A protein surface that mixes exposed hydrophobic groups with acids and bases poses an awkward chemical problem. A binder has to cover the oily parts while compensating every charge it pulls away from water. The site here, on the type VII toxin-antitoxin system MntA family adenylyltransferase antitoxin from Fusobacteriaceae, is such a surface.

The target sequence, possibly one domain of the protein: MRENSQFISSEQVQDYIEKIIKYFSDKEKIKKIDGVYIFGSISRGELREESDIDIAVIGDFNFSDKLDFICDLENFLEKKVDLIDFNNSNLNFQAEIITNGRLIYCLDIEKNDLLEYKILAKYLVFEEDRKIVLDEIYKRGSVFNEKSGIK

The starting minibinder, 91 residues long: PERVRFRFRFEGNDLEALLTVDGEDITVELWEDGERLRVPRHVMKRLAEVRAERPELSPEEYARAFVLIMAIELAGASGIIDAEFLEIIEN

The predicted pose of the binder on its target:
């Protein structure tokens, strides 16, 4: 079912992305950041006027820095920003960002590739174990739901 | 103006705030370990909307609303709410 608004043009989306990259790469304004992903509707080309811009940041920053990033970016983009501290996210969410998001900035691509590999390797082991348990339950015709690992 | 000073925990950080109601205006000053923090504009916009819609609330009720607004607005795509109102600070 269609919503009342349409997707923001690909030109406007690219403008948002370029501004985000410029913000995080500006050495005079902020600490060095190891990497920046966009994810959610902006990464899928499904951003609408009412949508938040979803950003995940890898780096060594504290809560004060996180609030500064949000405030600065919302002013710069004139749009609400949902900013996630990647390193403090759970494994499932990290894997979601890596798999379905888009890396738009990083300091060291080889280091980032290694990080992505390590996270996805952990995630695949976790999913294999869960899948084996669920397959055994379904083969026996019983219903068993594992508790979510999200807290 | 009416004021309330309070502590809350947010995403594992212990925060202190001073909420001021002055006529129709409502403001929040926020700190962590003595360092002044910025409050995102959309959080303050939401709090101002609560003030306008519910002018009868006490400063403590606005403080609790602020903590909830922080939790809802900054949880973002994760959907994890990690906030806890801790105490009013006597002043």
């Amino acid at each position: 079912m269609r919503e009342n608004s349409q997707f923001i043009s690909s030109e406007q989306v690219q403008d948002y992305i370029e501004k985000i990259i410029k913000y995080f790469s500006d050495k005079e304004k902020i600490k060095k950041i190891d990497g920046v992903y966009i994810f959610g509707s902006i990464s899928r080309g499904e951003l609408r006027e009412e949508s938040d811009i979803d950003i995940a940041v890898i780096g060594d920053f504290n809560f004060s820095d996180k609030l500064d990033f949000i405030c600065d970016l919302e002013n710069f983009l004139e749009k609400k920003v949902d900013l996630i501290d990647f390193n403090n996210s759970n494994l499932n969410f990290q894997a979601e960002i890596i798999t379905n998001g888009r890396l738009i900035y990083c300091l060291d691509i080889e280091k980032n590739d290694l990080l992505e590999y390590k996270i996805l390797a952990k995630y695949l082991v976790f999913e294999e174990d869960r899948k084996i348990v669920l397959d055994e339950i379904y083969k026996r015709g019983s219903v068993f739901n594992e508790k979510s690992g999200i807290k | 103006p009416e004021r309330v000073r309070f502590r809350f925990r947010f995403e594992g950080n212990d925060l202190e705030a001073l909420l001021t109601v002055d006529g129709e205006d409502i403001t929040v000053e926020l700190w962590e370990d003595g360092e002044r923090l910025r409050v995102p504009r959309h959080v303050m916009k939401r709090l101002a909307e609560v003030r306008a819609e519910r002018p009868e609330l006490s400063p403590e009720e606005y403080a609790r609303a602020f903590v909830l607004i922080m939790a809802i607005e900054l949880a973002g795509a994760s959907g994890i709410i990690d906030a806890e109102f801790l105490e009013i600070i006597e002043n």

Every structure and binding verdict here is a prediction drawn from a modeled interface, with nothing measured. Each design applies script-chosen edits to the reference, meaning the best binder so far. Edits are always to the binder.

## Design 1: F10Y+E11Q+L30Y

Binder F10, on strand 1, rests against target F63, and loop residue E11 forms a salt bridge with target K66. On strand 3, L30 grazes target L67. The calculation strongly disfavors the combination.

Y10 still meets F63, but Q11 loses the salt bridge and Y30 only skims the target. Extra bulk and a lost charge pair may both contribute, though their effects cannot be separated here.

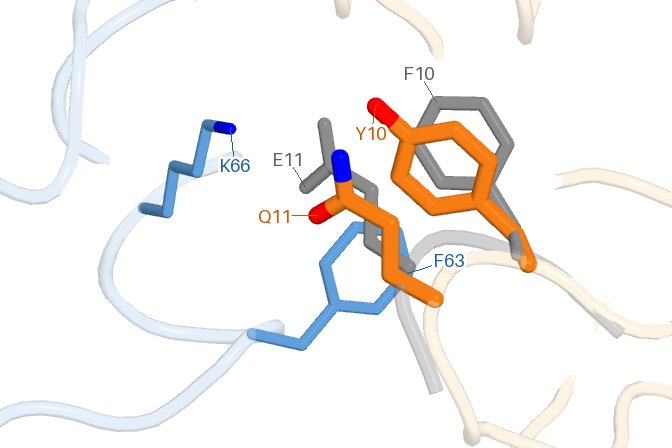
F10Y and E11Q beside target F63 and K66, with old side chains in gray, new ones in orange and target residues in blue. In every panel, a dashed line is a polar contact in that particular model; only those that persist from model to model count as bonds in the text.

## Design 2: H42Y

On the binder's first helix, H42 hydrogen-bonds to target E74 and lies against both E74 and K80. With tyrosine here, predicted binding is improved, and this design becomes the reference.

Y42 gives up the hydrogen bond but spreads across target E74, K79 and K80, while binder E73 draws closer to K80. Lysine and glutamate have nonpolar stems beneath their charged tips, and the larger ring probably covers these better.

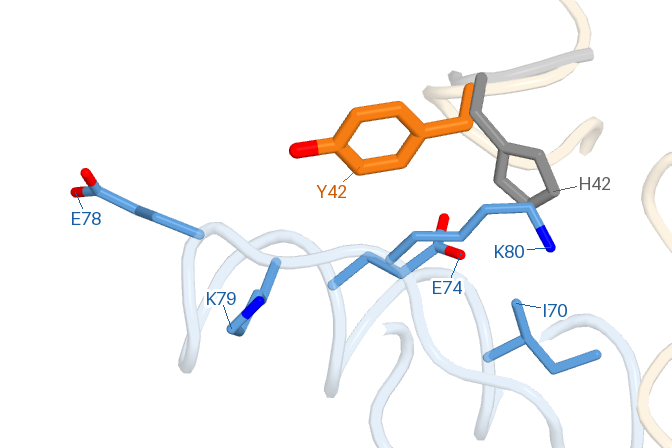
H42Y among target I70, E74, E78, K79 and K80.

## Design 3: A77P

Binder loop residue A77 touches target F39, and its backbone hydrogen-bonds to target D82. Proline leaves predicted binding essentially unchanged, so alanine stays.

P77 reaches target F93 as well as F39, but the hydrogen bond disappears, as expected for a residue with no backbone NH. The gain and loss may cancel.

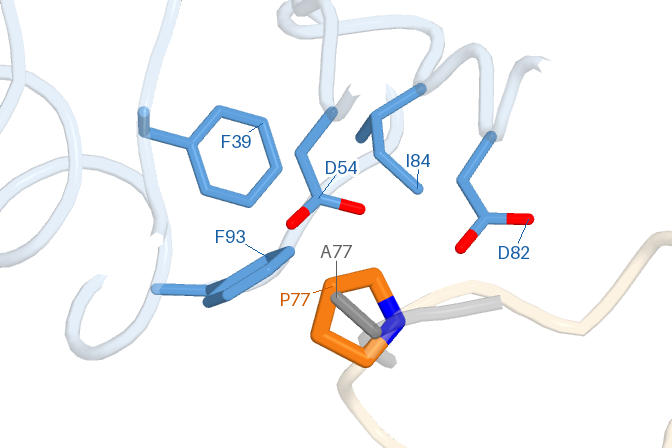
A77P with target F39, D54, D82, I84 and F93.

## Design 4: F10A

This edit removes the strand 1 ring that leans on target F63. The predicted effect is positive, and F10A joins H42Y in the reference.

A10 hardly reaches F63, but binder L74 now settles against it. Elsewhere, binder E73 loses its recently gained contacts with target K80. Perhaps the large ring keeps helix 2 from approaching F63, a reminder that a side chain can touch the target without helping.

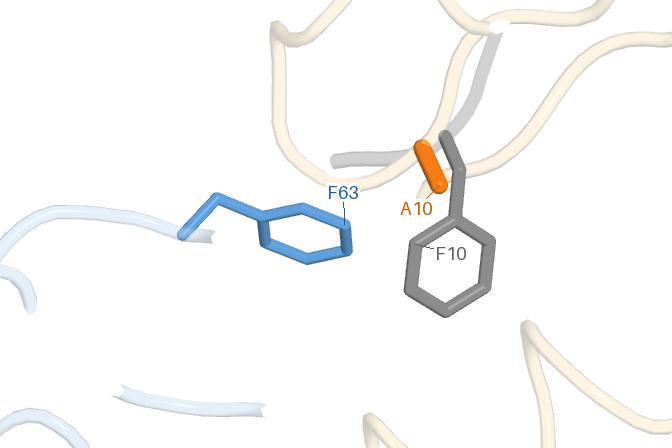
F10A next to target F63.

## Design 5: N13D+P40R+L74I

Binder N13, on strand 2, and L74, on helix 2, both contact target F63. Loop residue P40 nestles against target L67, I70 and C71. The result is a much poorer predicted binder.

I74 keeps its contact with F63, while D13 mostly loses it. R40 gains a salt bridge to target E74 and a hydrogen bond to the backbone of V81, but leaves L67. Placing charges beside hydrophobic surface may cost more than these bonds repay, though no single edit can be blamed.

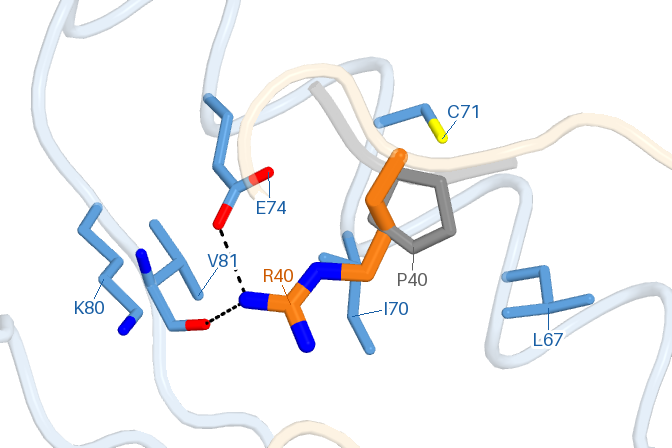
P40R with target L67, I70, C71, E74, K80 and V81.

## Design 6: E73Q+A75Q+G76L

On helix 2, binder E73 pairs with target K80 while sitting near the similarly charged D82. Binder A75 and G76, where the helix turns into a loop, brush target I84 and D82 respectively. Predicted binding is sharply reduced.

Q73 touches K80 without a salt bridge, and neither Q75 nor L76 finds a lasting partner. Binder A77 and S78 also lose hold of target F39 and F93, suggesting that the edits together displace the loop.

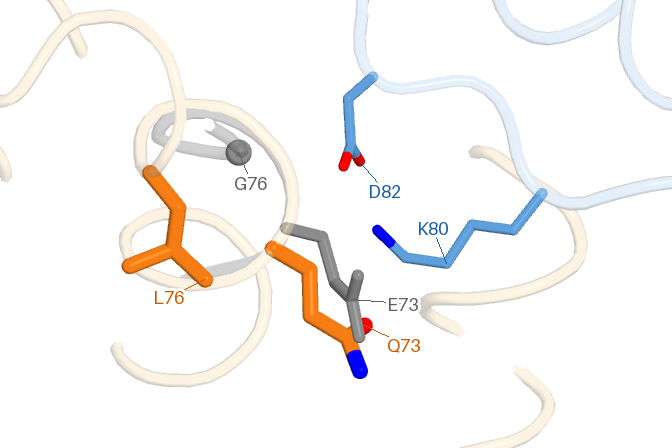
E73Q and G76L near target K80 and D82.

## Design 7: I80E

Binder I80 sits in a loop, in glancing contact with target N90. The predicted effect of glutamate is neutral, and the reference stands.

The new side chain hydrogen-bonds to N90. Such a bond may simply replace those both groups would make with water, leaving little net gain.

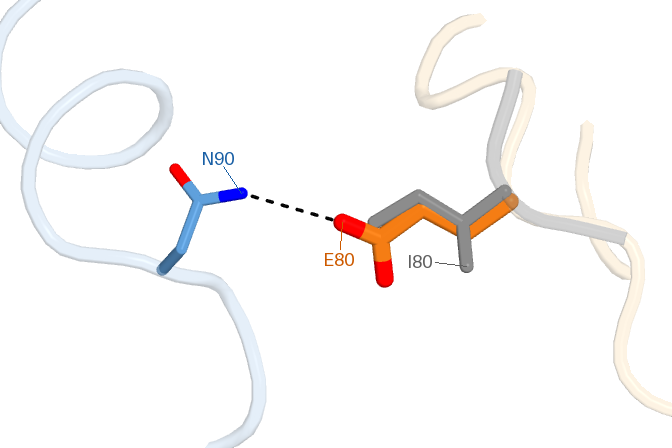
I80E beside target N90.

## Design 8: R38K+E73Y+S78F

Binder loop residue R38 forms salt bridges with target D68 and D72 and lies against C71. Binder E73 pairs with target K80, and loop residue S78 touches target F93. Together, the edits have a strongly negative predicted effect.

K38 keeps the bridge to D72 but not to D68, and Y73 rests on K80. F78 contacts target F39 and F93, while binder A77 loses F39. Lysine may span the acids less well than arginine's broad tip, and F78 may crowd its loop, but neither idea is tested alone.

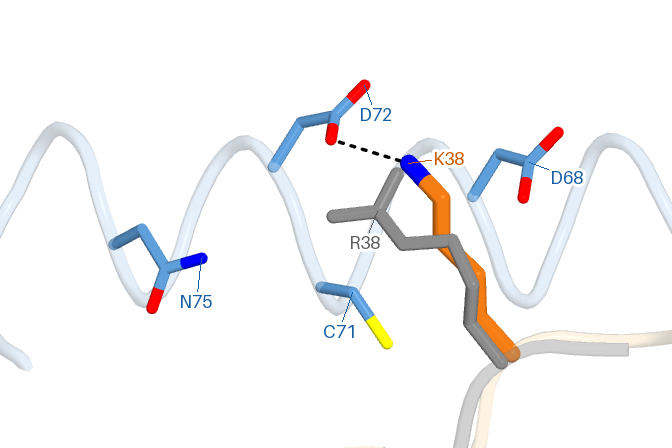
R38K with target D68, C71, D72 and N75.

## Design 9: R41K

In the reference, R41 on helix 1 only skirts target E74, N75 and E78. Lysine is neither favored nor disfavored by the calculation, and arginine stays.

K41 lies against E74. The charge is conserved, and the added contact seems too modest to matter.

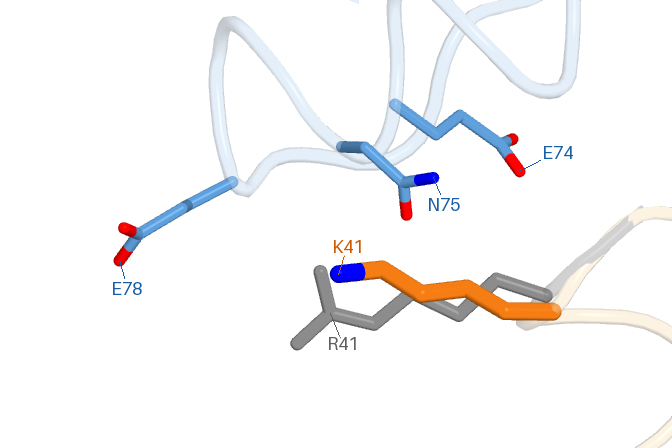
R41K near target E74, N75 and E78.

## Design 10: Y42F

This edit takes the hydroxyl off the binder ring that covers target E74, K79 and K80. Predicted binding holds about level, so the reference keeps tyrosine.

F42 covers the same residues. That supports the inference that the ring does the work here and the hydroxyl adds little.

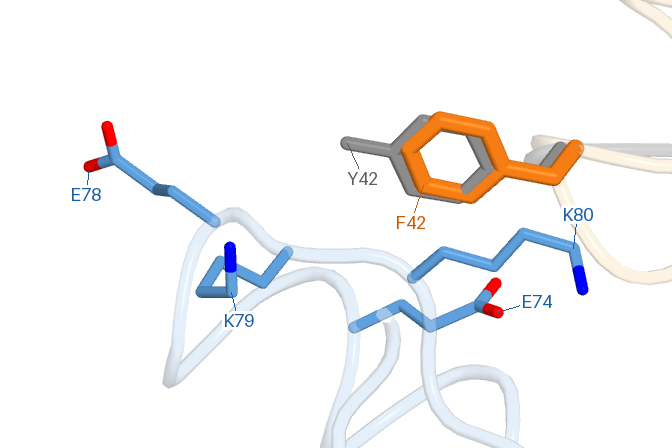
Y42F against target E74, E78, K79 and K80.

## Design 11: E11Q+E73Y+A77E

Binder E11 touches target F63 and pairs with K66, binder E73 pairs with target K80, and binder A77 meets target F39. This set makes a far poorer predicted binder.

Q11 has no stable contact, and Y73 lies on K80 without a charge pair. E77 trades F39 for a place near target D54 and D82. Repulsion there, along with the lost salt bridges, plausibly outweighs a hydrogen bond gained between binder E35 and target S64.

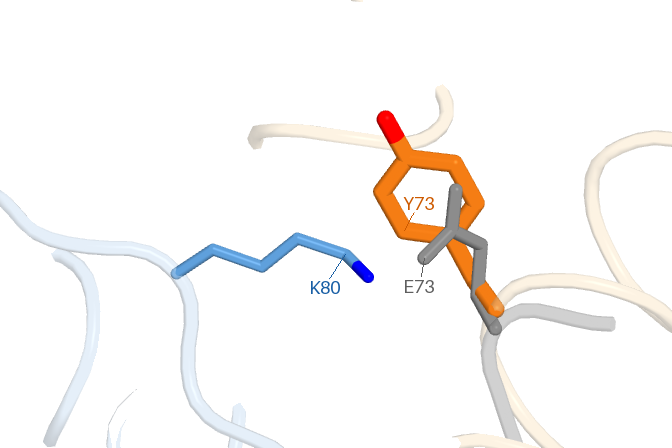
E73Y beside target K80.

## Design 12: G76E

Binder G76, just past helix 2, makes only faint contact with target D82. Glutamate here is disfavored by the calculation.

E76 forms a salt bridge with target K80, but also comes close to target D52 and D82. The nearby acids probably cancel more than the lysine offers, and the loop may also miss glycine's flexibility.

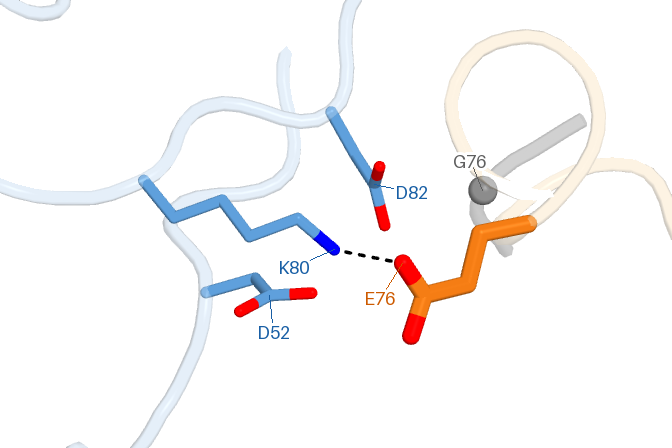
G76E among target D52, K80 and D82.

## Design 13: R41K+Y42F+E73Y

Binder R41 sits loosely by target E74, N75 and E78. Binder Y42 covers target E74, K79 and K80, and binder E73 bridges to that same K80. Predicted binding is about unchanged, and the edits are not kept.

K41 makes backbone hydrogen bonds with E74, and F42 preserves the ring contacts. Y73 lies against target I70 and K80, hydrogen-bonding to E74 and the backbone of V81. These contacts may offset the lost salt bridge. Since E73Y is tolerated here, it is unlikely to explain designs 8 and 11 by itself.

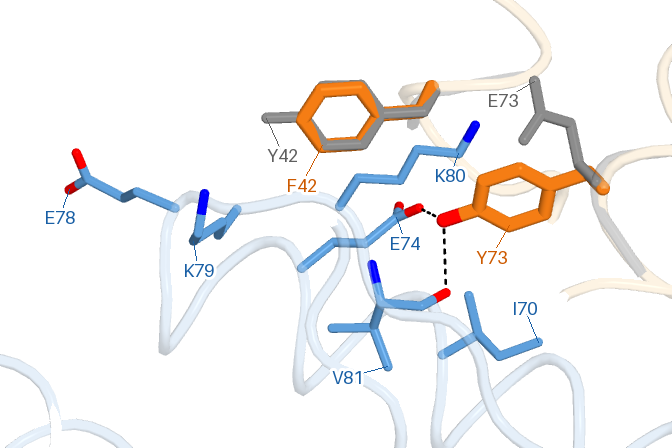
Y42F and E73Y with target I70, E74, E78, K79, K80 and V81.

## Design 14: R41K+E73K+I80E

Binder R41 lightly touches target E74, N75 and E78, and binder I80 grazes target N90. Binder E73, whose charge is reversed here, pairs with target K80 close to the acidic D82. This is a better predicted binder, and all three edits enter the reference.

K73 forms salt bridges with target E74 and D82 and hydrogen-bonds to the backbone of V81. Binder K41 rests on target E74, binder E80 bonds to target N90, and binder L74 gains a backbone hydrogen bond with target K66.

R41K and I80E are each neutral alone on the same reference, which points toward the charge reversal, probably because it turns repulsion from D82 into attraction. E73K is not tested alone, however, so the edits may depend on one another.

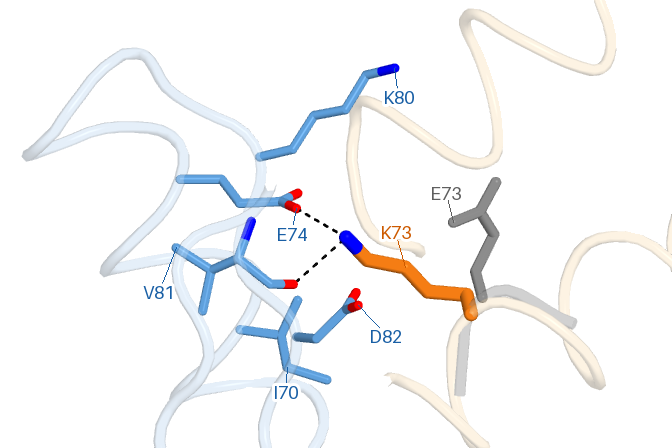
E73K among target I70, E74, K80, V81 and D82.

## Design 15: N13Q+L37Y+P40I

Binder N13 touches target F63. In the loop before helix 1, L37 covers target F63, S64 and L67, and P40 covers target L67, I70 and C71. Predicted binding is greatly reduced.

The calculation cannot place this binder reliably, so there are no new contacts to interpret. All three replacements are larger and might spoil a close fit along the target helix, but that is conjecture.

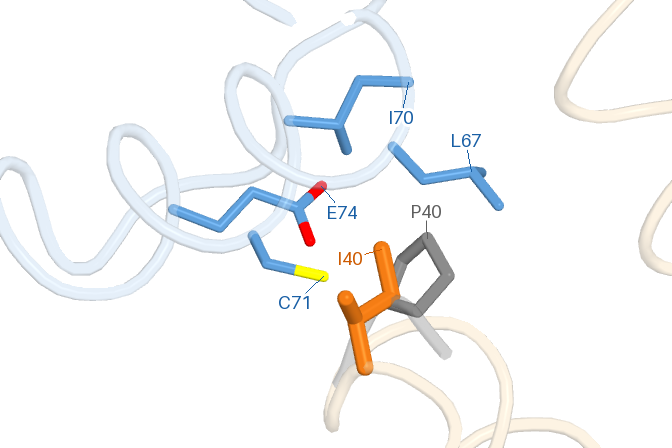
P40I, overlaid on the reference's pose, with target L67, I70, C71 and E74.

## Design 16: E11Q

Binder E11 lies against target F63 and forms a salt bridge with K66. Removing its charge makes no appreciable difference to predicted binding, and glutamate stays.

Q11 hydrogen-bonds to K66, apparently an adequate substitute. This suggests that E11Q is not the sole cause of the losses in designs 1 and 11, although those start from different references and lack this bond.

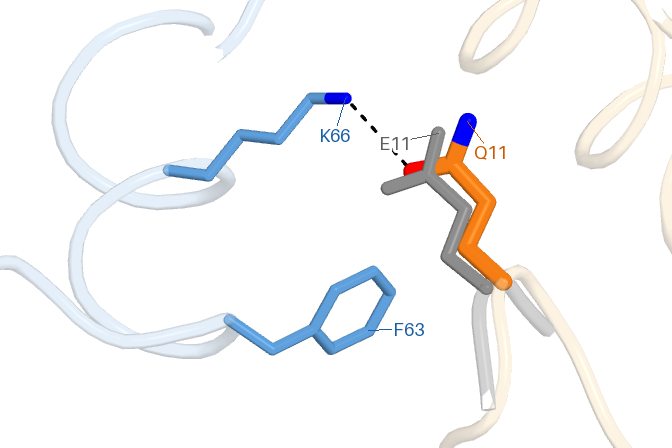
E11Q beside target F63 and K66.

## Design 17: E32R

Binder loop residue E32 lies at the fringe of the interface, just reaching target F63. The calculation is indifferent to reversing its charge, and the reference stands.

R32 makes only fleeting contact with target N62, F63 and S64. With no charged partner among them, the sign of this side chain probably matters little.

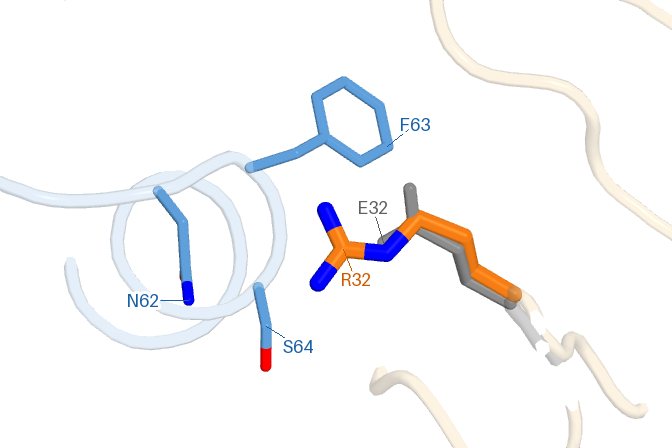
E32R near target N62, F63 and S64.

## The final design

The best overall is design 14, which carries F10A+R41K+H42Y+E73K+I80E relative to the start. It is a far better predicted binder than the starting design, and its interface is modeled with confidence.

Its sequence: PERVRFRFRAEGNDLEALLTVDGEDITVELWEDGERLRVPKYVMKRLAEVRAERPELSPEEYARAFVLIMAIKLAGASGEIDAEFLEIIEN

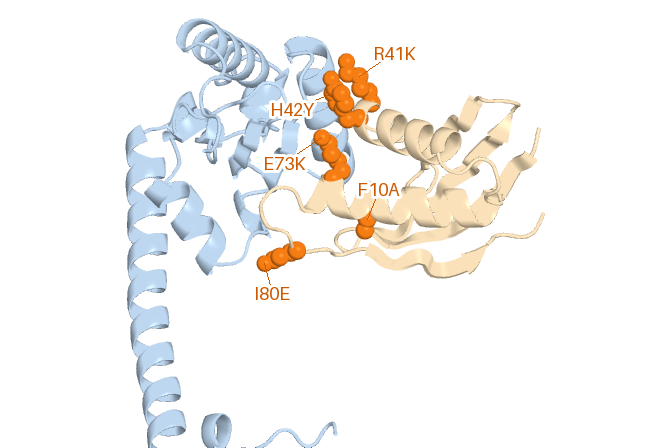
The final complex, with the target in pale blue, the binder in pale orange and side chains that differ from the start as orange spheres.

## What this target wants

The predictions favor a close fit over target F63, L67, I70 and C71, supplied by binder N13, L15, L37, P40 and L74, with a small side chain at position 10. They favor tyrosine or phenylalanine at binder position 42, lying across target E74, K79 and K80. Compact residues at binder positions 77 and 78 meet target F39 and F93.

Around these contacts, the favored design matches charges to their whole neighborhood. Binder R38 spans target D68 and D72, binder K73 sits between target E74 and D82, and either glutamate or glutamine at position 11 serves target K66. Binder positions 32, 41 and 80 tolerate the single edits tried.

The calculations argue against an acid at binder position 76, and probably at 77, where target aspartates are close. With less certainty, because the edits come in groups, they also discourage added bulk or charge at binder positions 13, 37 and 40, and large side chains from 75 to 78.